# Side-chain changes in a minibinder against an archaeal adenylyltransferase

The target is nicotinamide-nucleotide adenylyltransferase from the Asgard group.

Target sequence: MLCQMINYGIVSSEMMMRMRSVFVGRFQPIHKGHLYTVNQILEKDEELVIAIGSAQHSHTPNNPFSGGERVMQIKRALLDEKLPMDTIDVIPVPDINIHPLWIAHLSSLVPYFEKVYSHNPLVRRLVRDADITVGQTELLDRSEYSGKHIRRLIRQENPEWKSLVPEGVIAIIEEHNMDERIRQIGEVTLKK

Starting minibinder: DENIDTDYTLEEVLAKIDEYKNDPNYNIYIFFEEDEDGKPMMLVFILDPDDDYGSGFIYLTEI

The predicted pose of the binder on its target:
């Protein structure tokens, strides 16, 4: 069907391809700043892959949550936002040691895409070097809405982290003692 | 969009690399490219790997 539509000019062009973008982040955890970005992307693009970077890391100070735990948290946040789950894929992407190969690595793991969004300037440079469009979004207060800040607040037993994280994700974190994990990881690290 | 600092000479950028090369809070990434006139350029990222916004420094200087 699509191939036949492509041969008929403007209508074929409009139906030729759905725009699919990738949003790359670690999501340790997903926070309201990430959702702010996702909503902007979905105003522009038809389909979205949420690529979880460093997906192989878990139970460390900088990466306390496993790739699967991050998938669970992200899916809960998207469902609670009533976002169109049939057009959003959540895909773990492990690291690769050879940075110039990173786009090929990503492409082997995710569906076809035309555009990449990332808050990280190194990722944006790698995307540009591969001649792929770097998407632009507004950022929510980045000093507040960051995984590093949220993890710090959790370590300090400061409940203000709950204002930065989606409510359903808070529930997952507390139900599965993921907040206690962050504190325990910090305690072991400090003893060294 | 990135805050690329072009105000430093090659010698000054090399000094920045030397300052941060042993700092465990930063990773350093170096790229070589050409400007519009074919001049060789060095692009240096000095970034905090735990900050998903890539906080740190980005320098572009002529070699």
């Amino acid at each position: 069907m699509l191939c036949q539509m492509i041969n008929y000019g403007i209508v074929s062009s409009e139906m030729m391809m759905r725009m699919r973008s990738v949003f790359v982040g670690r999501f340790q955890p997903i926070h309201k700043g990430h959702l702010y970005t996702v909503n902007q992307i979905l105003e522009k693009d038809e389909e979205l892959v949420i690529a979880i970077g460093s997906a192989q890391h878990s139970h460390t100070p900088n990466n306390p949550f496993s790739g699967g735990e991050r998938v669970m948290q992200i899916k809960r946040a998207l469902l609670d936002e009533k976002l169109p789950m049939d057009t959003i894929d959540v895909i773990p992407v492990p690291d690769i040691n050879i940075h110039p190969l990173w786009i090929a690595h990503l492409s082997s793991l995710v569906p076809y895409f035309e555009k990449v969004y990332s808050h990280n300037p190194l990722v944006r440079r790698l995307v540009r070097d591969a001649d792929i469009t770097v998407g632009q979004t507004e950022l929510l207060d980045r000093s507040e809405y960051s995984g590093k800040h949220i993890r710090r607040l959790i370590r300090q037993e400061n409940p203000e982290w709950k204002s930065l994280v989606p409510e359903g994700v808070i529930a997952i974190i507390e139900e599965h003692n993921m907040d206690e994990r962050i504190r325990q990881i910090g305690e072991v690290t400090l003893k060294k | 969009d990135e805050n690329i600092d072009t105000d430093y000479t090659l010698e000054e950028v090399l000094a920045k690399i030397d300052e941060y090369k042993n700092d465990p809070n930063y990773n350093i990434y170096i790229f070589f490219e050409e400007d519009e006139d074919g001049k060789p350029m060095m692009l240096v990222f000095i970034l905090d790997p735990d900050d998903d916004y890539g906080s740190g420094f980005i320098y572009l200087t002529e070699i």

All structures and binding outcomes below are computed predictions, and none comes from an experiment.

## 1. F31H and F45Y

Binder F31, on the first strand, rests against target L122, R125 and L126, while F45, on the second, covers target P121 and R125. With histidine and tyrosine in their places, computed binding goes down sharply, and the starting design remains the current lead.

Binder H31 only grazes target H99 and L122, and Y45 lies against P121 and L122. Several contacts of the binder's 49–53 loop also rearrange. A polar ring may suit the target's leucines poorly, though neither change is tested alone.

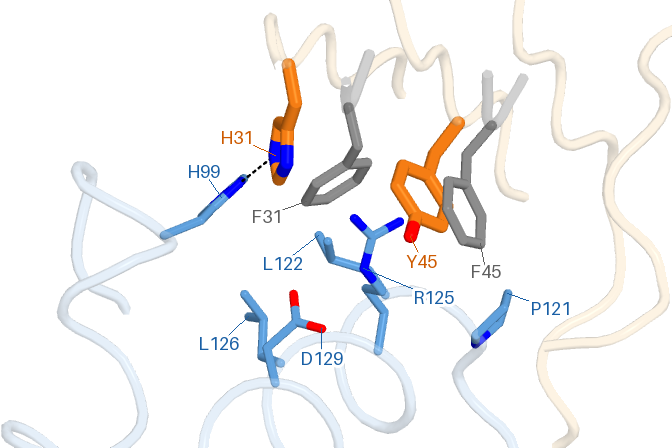
F31H and F45Y near target P121, L122, R125 and L126, with old side chains in gray, new ones in orange and target residues in blue. In every panel, a dashed line is a polar contact in that particular model; the text follows the consensus of the predictions, so the two can differ.

## 2. L47F, D48W and D52Q

On the binder's second strand, L47 touches target P121 and D48 forms a salt bridge with target K148. Loop residue D52 pairs with target R26. The predicted effect of replacing all three is strongly negative.

No reliable bound arrangement emerges. Removing two negative charges beside basic target residues could be responsible, as could the added aromatic bulk.

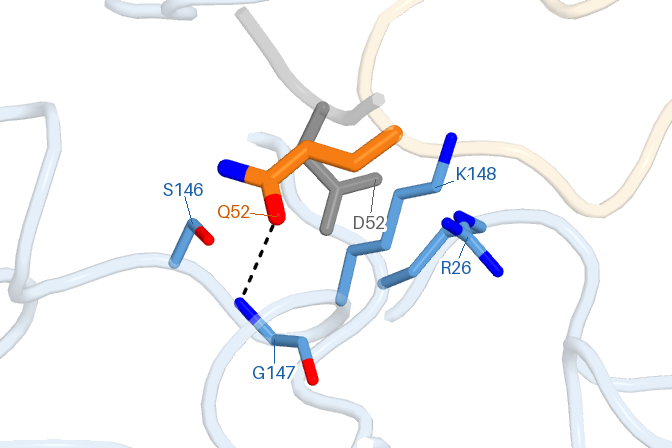
D52Q with target R26, S146, G147 and K148.

## 3. Y29S and P49K

Binder Y29, on the first strand, leans on target H99 and L122, and loop residue P49 just brushes target R26. Computed binding goes up, and this variant becomes the current lead.

S29 hydrogen-bonds to target H99 and still touches L122, while K49 remains only marginally in contact with R26. The gain could come from the smaller residue at 29 or from a loop freed of proline's backbone constraint.

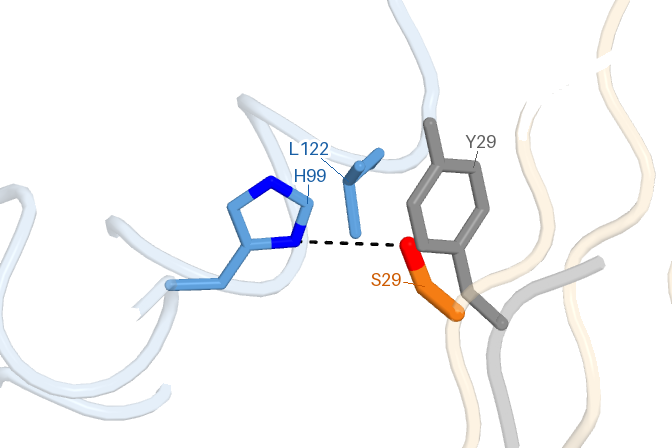
Y29S beside target H99 and L122.

## 4. F31I, L43V and D50Y

In the current lead, binder F31 contacts target L122 and L126, and second-strand L43 contacts R125. Binder loop residue D50 bridges to target R26 and R151, makes a backbone hydrogen bond to R26 and touches N62. The three changes are expected to reduce affinity greatly and are dropped.

The binder has no dependable placement. Losing an aspartate that pairs with two arginines is a plausible cause, but the two smaller strand residues may contribute.

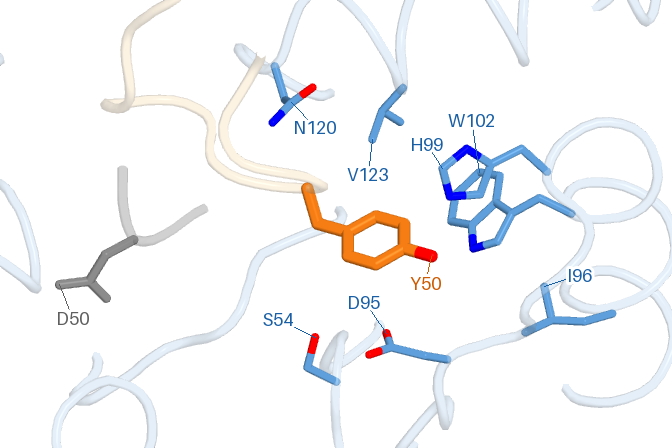
D50Y, with the variant overlaid on the earlier design's pose, near target H99, W102, N120 and V123.

## 5. F31Y, F45Y and D50Y

This variant puts tyrosine at binder F31, which touches target L122 and L126, at F45, which touches P121, L122 and R125, and at D50, the partner of R26 and R151. Computed binding goes down, so the current lead stands.

The binder shifts position. Y31 meets target R125, Y45 keeps P121 and L122, and Y50 lies against V24, G53, W102 and V123, with a backbone hydrogen bond to R26. The salt bridges of binder D48, D50 and D52 all disappear, and the new packing apparently fails to compensate.

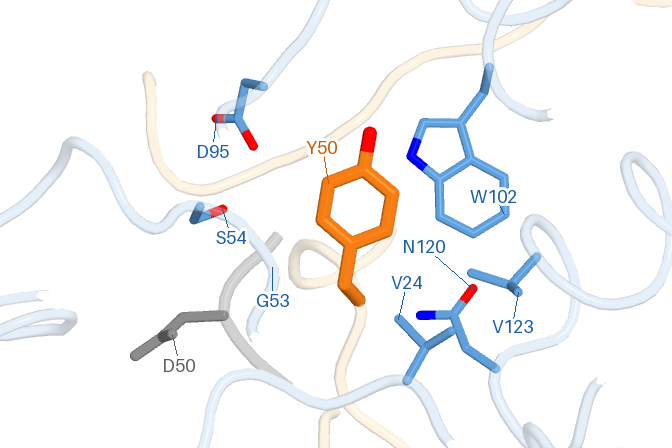
D50Y, with the old binder overlaid on the new pose, near target V24, G53, W102 and V123.

## 6. F31I, D51S and S55D

Binder F31 sits on target L122 and L126. In the binder's loop, D51 scarcely reaches target R26 and N120, and S55 has no consistent partner. The predicted effect is positive, and all three changes join the current lead.

D55 forms a salt bridge with target R142, and binder D52 gains hydrogen bonds to target H31 and the G147 backbone. I31 and S51 touch the target only lightly. A better-anchored loop probably explains the gain, and F31I is evidently tolerable despite its presence in variant 4.

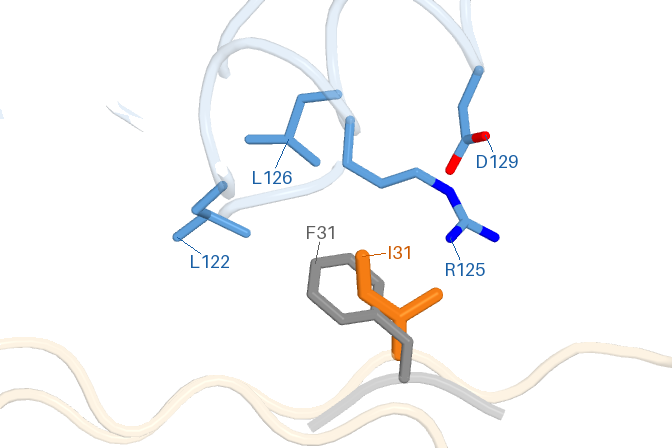
F31I with target L122, R125, L126 and D129.

## 7. S29T and I31Q

Binder S29 hydrogen-bonds to target H99 and touches L122, while I31 skims L122, R125, L126 and D129. Computed binding goes down steeply with threonine and glutamine, and neither is kept.

The prediction gives no trustworthy complex. Threonine's branch may fit badly at 29, or glutamine may be too polar for the nearby target leucines.

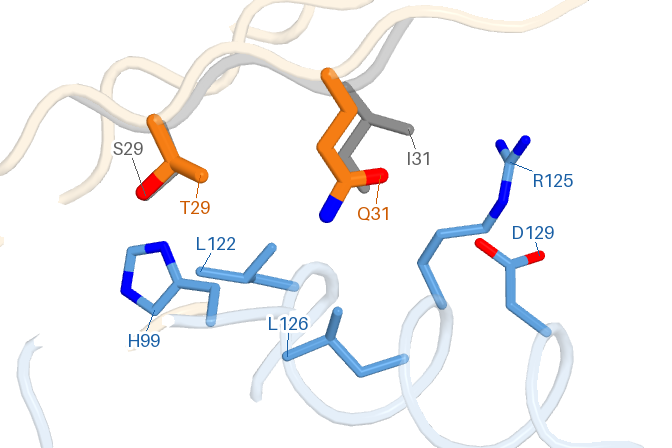
S29T and I31Q, with the variant overlaid on the earlier design's pose, near target H99, L122, R125 and L126.

## 8. S29T and D52S

Threonine again replaces binder S29, the partner of target H99. Serine replaces D52, which pairs with target R26 and hydrogen-bonds to target H31 and the G147 backbone. This combination is expected to reduce affinity substantially and is set aside.

T29 touches target H99 and L122 without the hydrogen bond, and S52 retains only the bond to G147. The thinner network at 52 is a likely cost, although both variants carrying T29 fare badly.

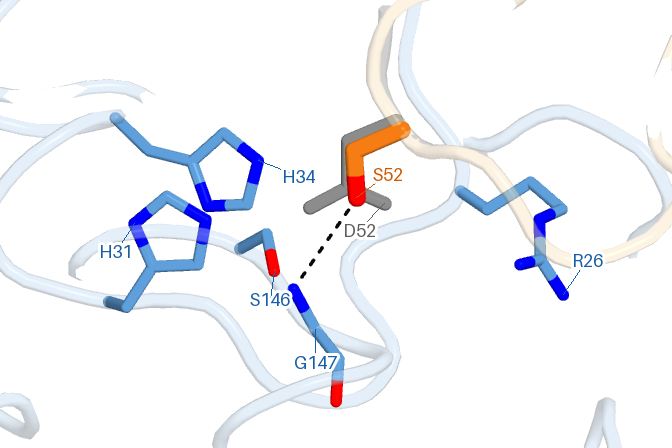
D52S among target R26, H31, H34, S146 and G147.

## 9. D50G and Y53E

Binder D50 bridges target R26 and R151 and touches N62 and K148. Binder Y53, in the same loop, nestles among target H119, L139, R142 and S146 and hydrogen-bonds to the Y145 backbone. The predicted effect is large and negative, leaving the current lead in place.

G50 makes only backbone hydrogen bonds, to target R26 and R151, and E53 touches only R142. Binder D52 also loses both hydrogen bonds, suggesting that these loop residues hold one another in position.

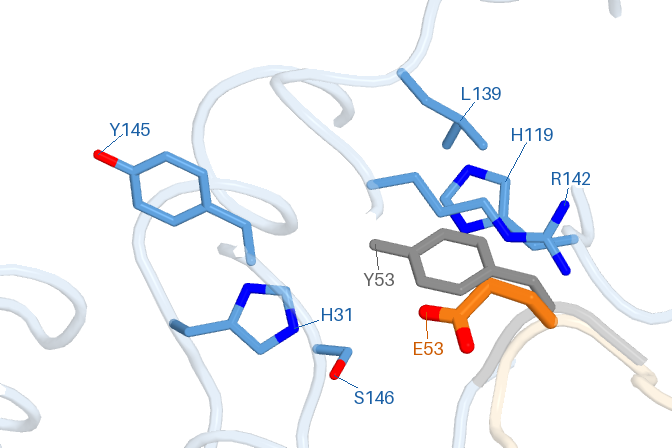
Y53E with target H119, L139, R142, Y145 and S146.

## 10. N22D and S29Y

Binder N22 lies in a loop with no stable target contact, and S29 contacts target H99 and L122. Computed binding is essentially unchanged, and the current lead is retained.

D22 also finds no partner, while Y29 rests on H99 and L122 without the hydrogen bond. That bond therefore seems dispensable, and the gain in variant 3 cannot simply be credited to serine.

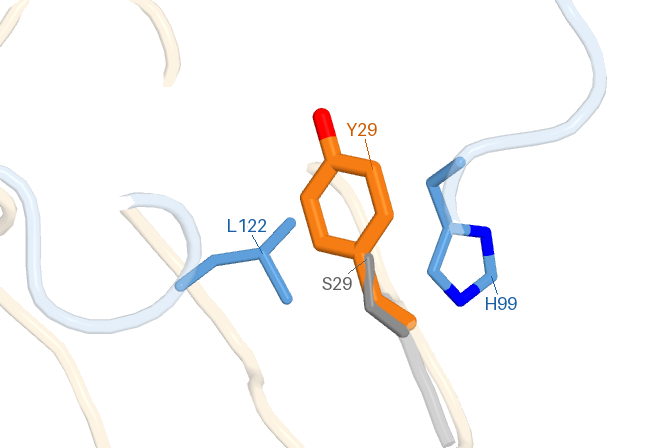
S29Y beside target H99 and L122.

## 11. E33Y and D55S

Binder E33, on the first strand, forms a salt bridge with target R125, as loop residue D55 does with R142. Computed binding goes down by a wide margin, and both changes are discarded.

No well-defined binding position is found. Losing two charge pairs at once may be too costly, but their shares cannot be separated.

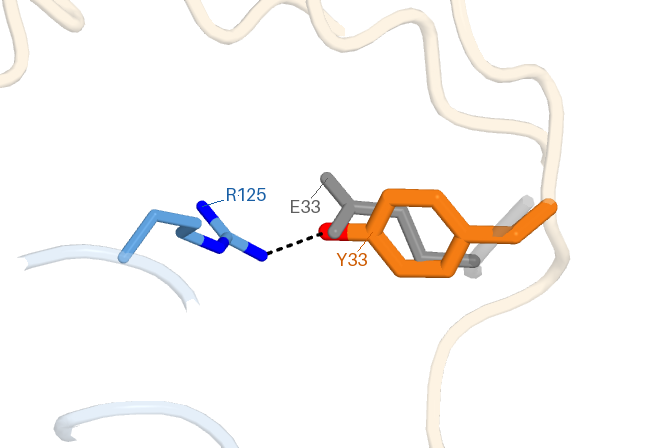
E33Y next to target R125.

## 12. S29A and E34K

Alanine replaces binder S29, removing the hydroxyl that bonds to target H99. Lysine replaces first-strand E34, which has no lasting target contact. The pair is expected to enhance affinity, and the variant takes over as the current lead.

A29 sits against target H99 and L122, and K34 has no regular partner. Binder D52 gains contact with target S146 but loses its R26 salt bridge. A small nonpolar group may suit position 29, though the contacts do not clearly explain the gain.

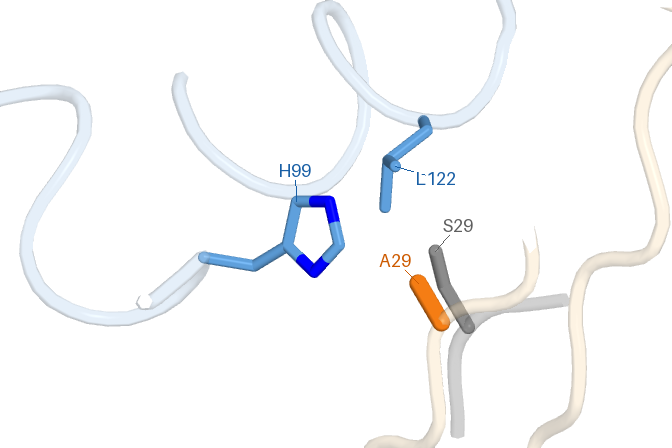
S29A beside target H99 and L122.

## 13. E2G, E33Y and F45Y

Binder E2, near the N-terminus, touches target P121 and pairs with R124. E33 pairs with target R125, and F45 covers P121, L122 and R125. The predicted effect is neutral, so the changes are not carried forward.

G2 and Y33 make only faint contact, but Y45 keeps all three partners. Binder D1 gains contact with target R124 and a salt bridge to R128, perhaps offsetting the lost charges. This tolerance casts more suspicion on F31H in variant 1 and D55S in variant 11.

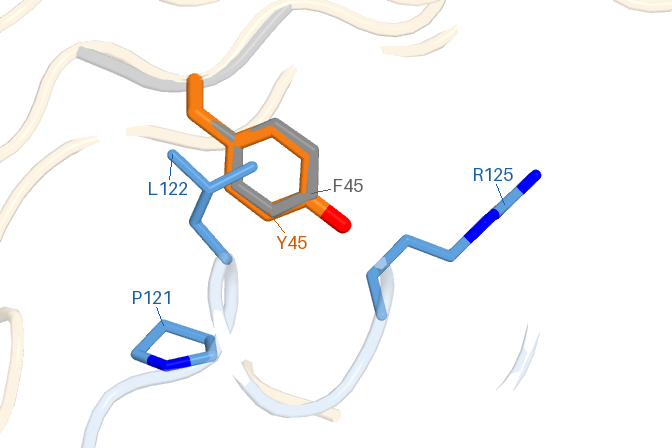
F45Y against target P121, L122 and R125.

## 14. E2D and A29Y

This variant shortens binder E2, the partner of target P121 and R124, and enlarges A29, which faces target H99 and L122. Computed binding goes down, and the current lead holds.

Both new residues keep the same partners, while binder D52 trades target S146 for its earlier R26 salt bridge. The contacts offer no clear explanation, but the result is compatible with a preference for alanine at 29.

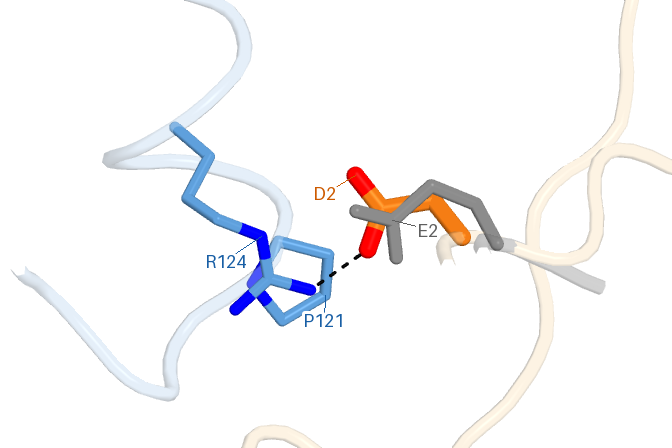
E2D with target P121 and R124.

## 15. D23Q and D50H

Binder loop residue D23 makes no steady contact, whereas D50 bridges target R26 and R151 and touches N62 and K148. The changes are expected to reduce affinity and are not adopted.

Q23 likewise has no partner. H50 keeps the backbone hydrogen bond to target R26 and touches R26 and N62, but forms neither salt bridge. As with tyrosine and glycine here, the missing negative charge is the likely cost.

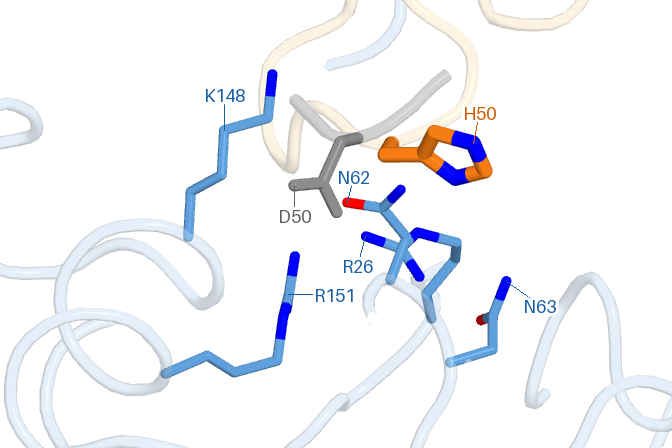
D50H among target R26, N62, K148 and R151.

## 16. F45L and G54F

Binder F45 spans target P121, L122 and R125, and loop residue G54 lies at the edge of contact with target H119, N120 and P121. The predicted effect is severely negative, and the current lead is kept.

The variant cannot be placed with confidence. Leucine may cover the target helix less well, or phenylalanine may crowd a loop that needs glycine's small size and flexibility.

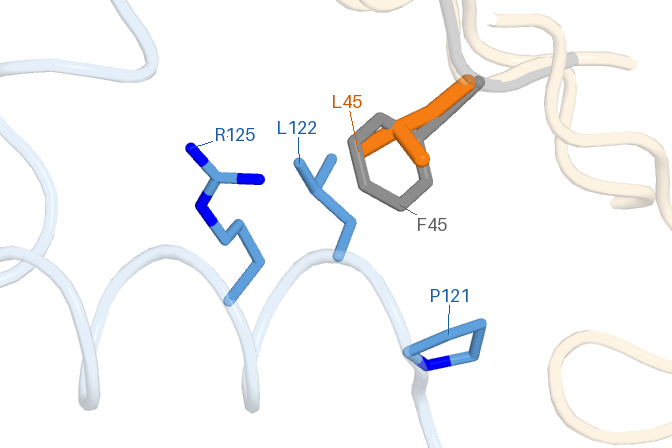
F45L, with the variant overlaid on the earlier design's pose, near target P121, L122 and R125.

## The final design

The best design overall is variant 12, which carries Y29A, F31I, E34K, P49K, D51S and S55D. Its computed binding is far above that of the starting design, and its interface is predicted with confidence.

Final sequence: DENIDTDYTLEEVLAKIDEYKNDPNYNIAIIFEKDEDGKPMMLVFILDKDSDYGDGFIYLTEI

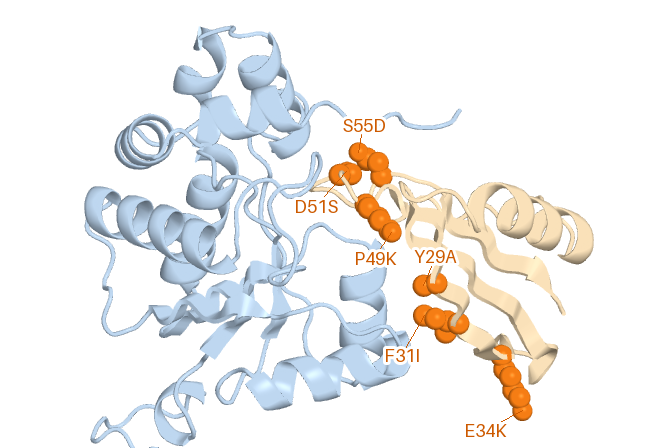
The whole final complex, with the target in pale blue, the binder in pale orange and side chains that differ from the start as orange spheres.

## What the predictions favor

Because every variant combines changes, preferences at single positions are inferences. The clearest is for an acidic binder loop facing the target's basic residues: D48 toward K148, D50 between R26 and R151, and D55 toward R142. Binder D52 adds hydrogen bonds to target H31 and G147, and the aromatic Y53 fills the space among target H119, L139, R142 and S146.

Along the target helix from P121 to L126, the predictions favor largely nonpolar strand residues: alanine at binder position 29, isoleucine or phenylalanine at 31, and an aromatic ring at 45, with L47 and I58 against target P121. Binder D1, E2 and E33 pair with target R124 and R125, although E2 and E33 appear replaceable in at least one combination.

The main things to avoid in the binder are removing the charge at 50 and stripping the loop's interactions at 52, 53 or 55. Threonine at 29, polar residues at 31, leucine at 45 and bulky rings at 47, 48 or 54 also occur only in variants with lower predicted binding.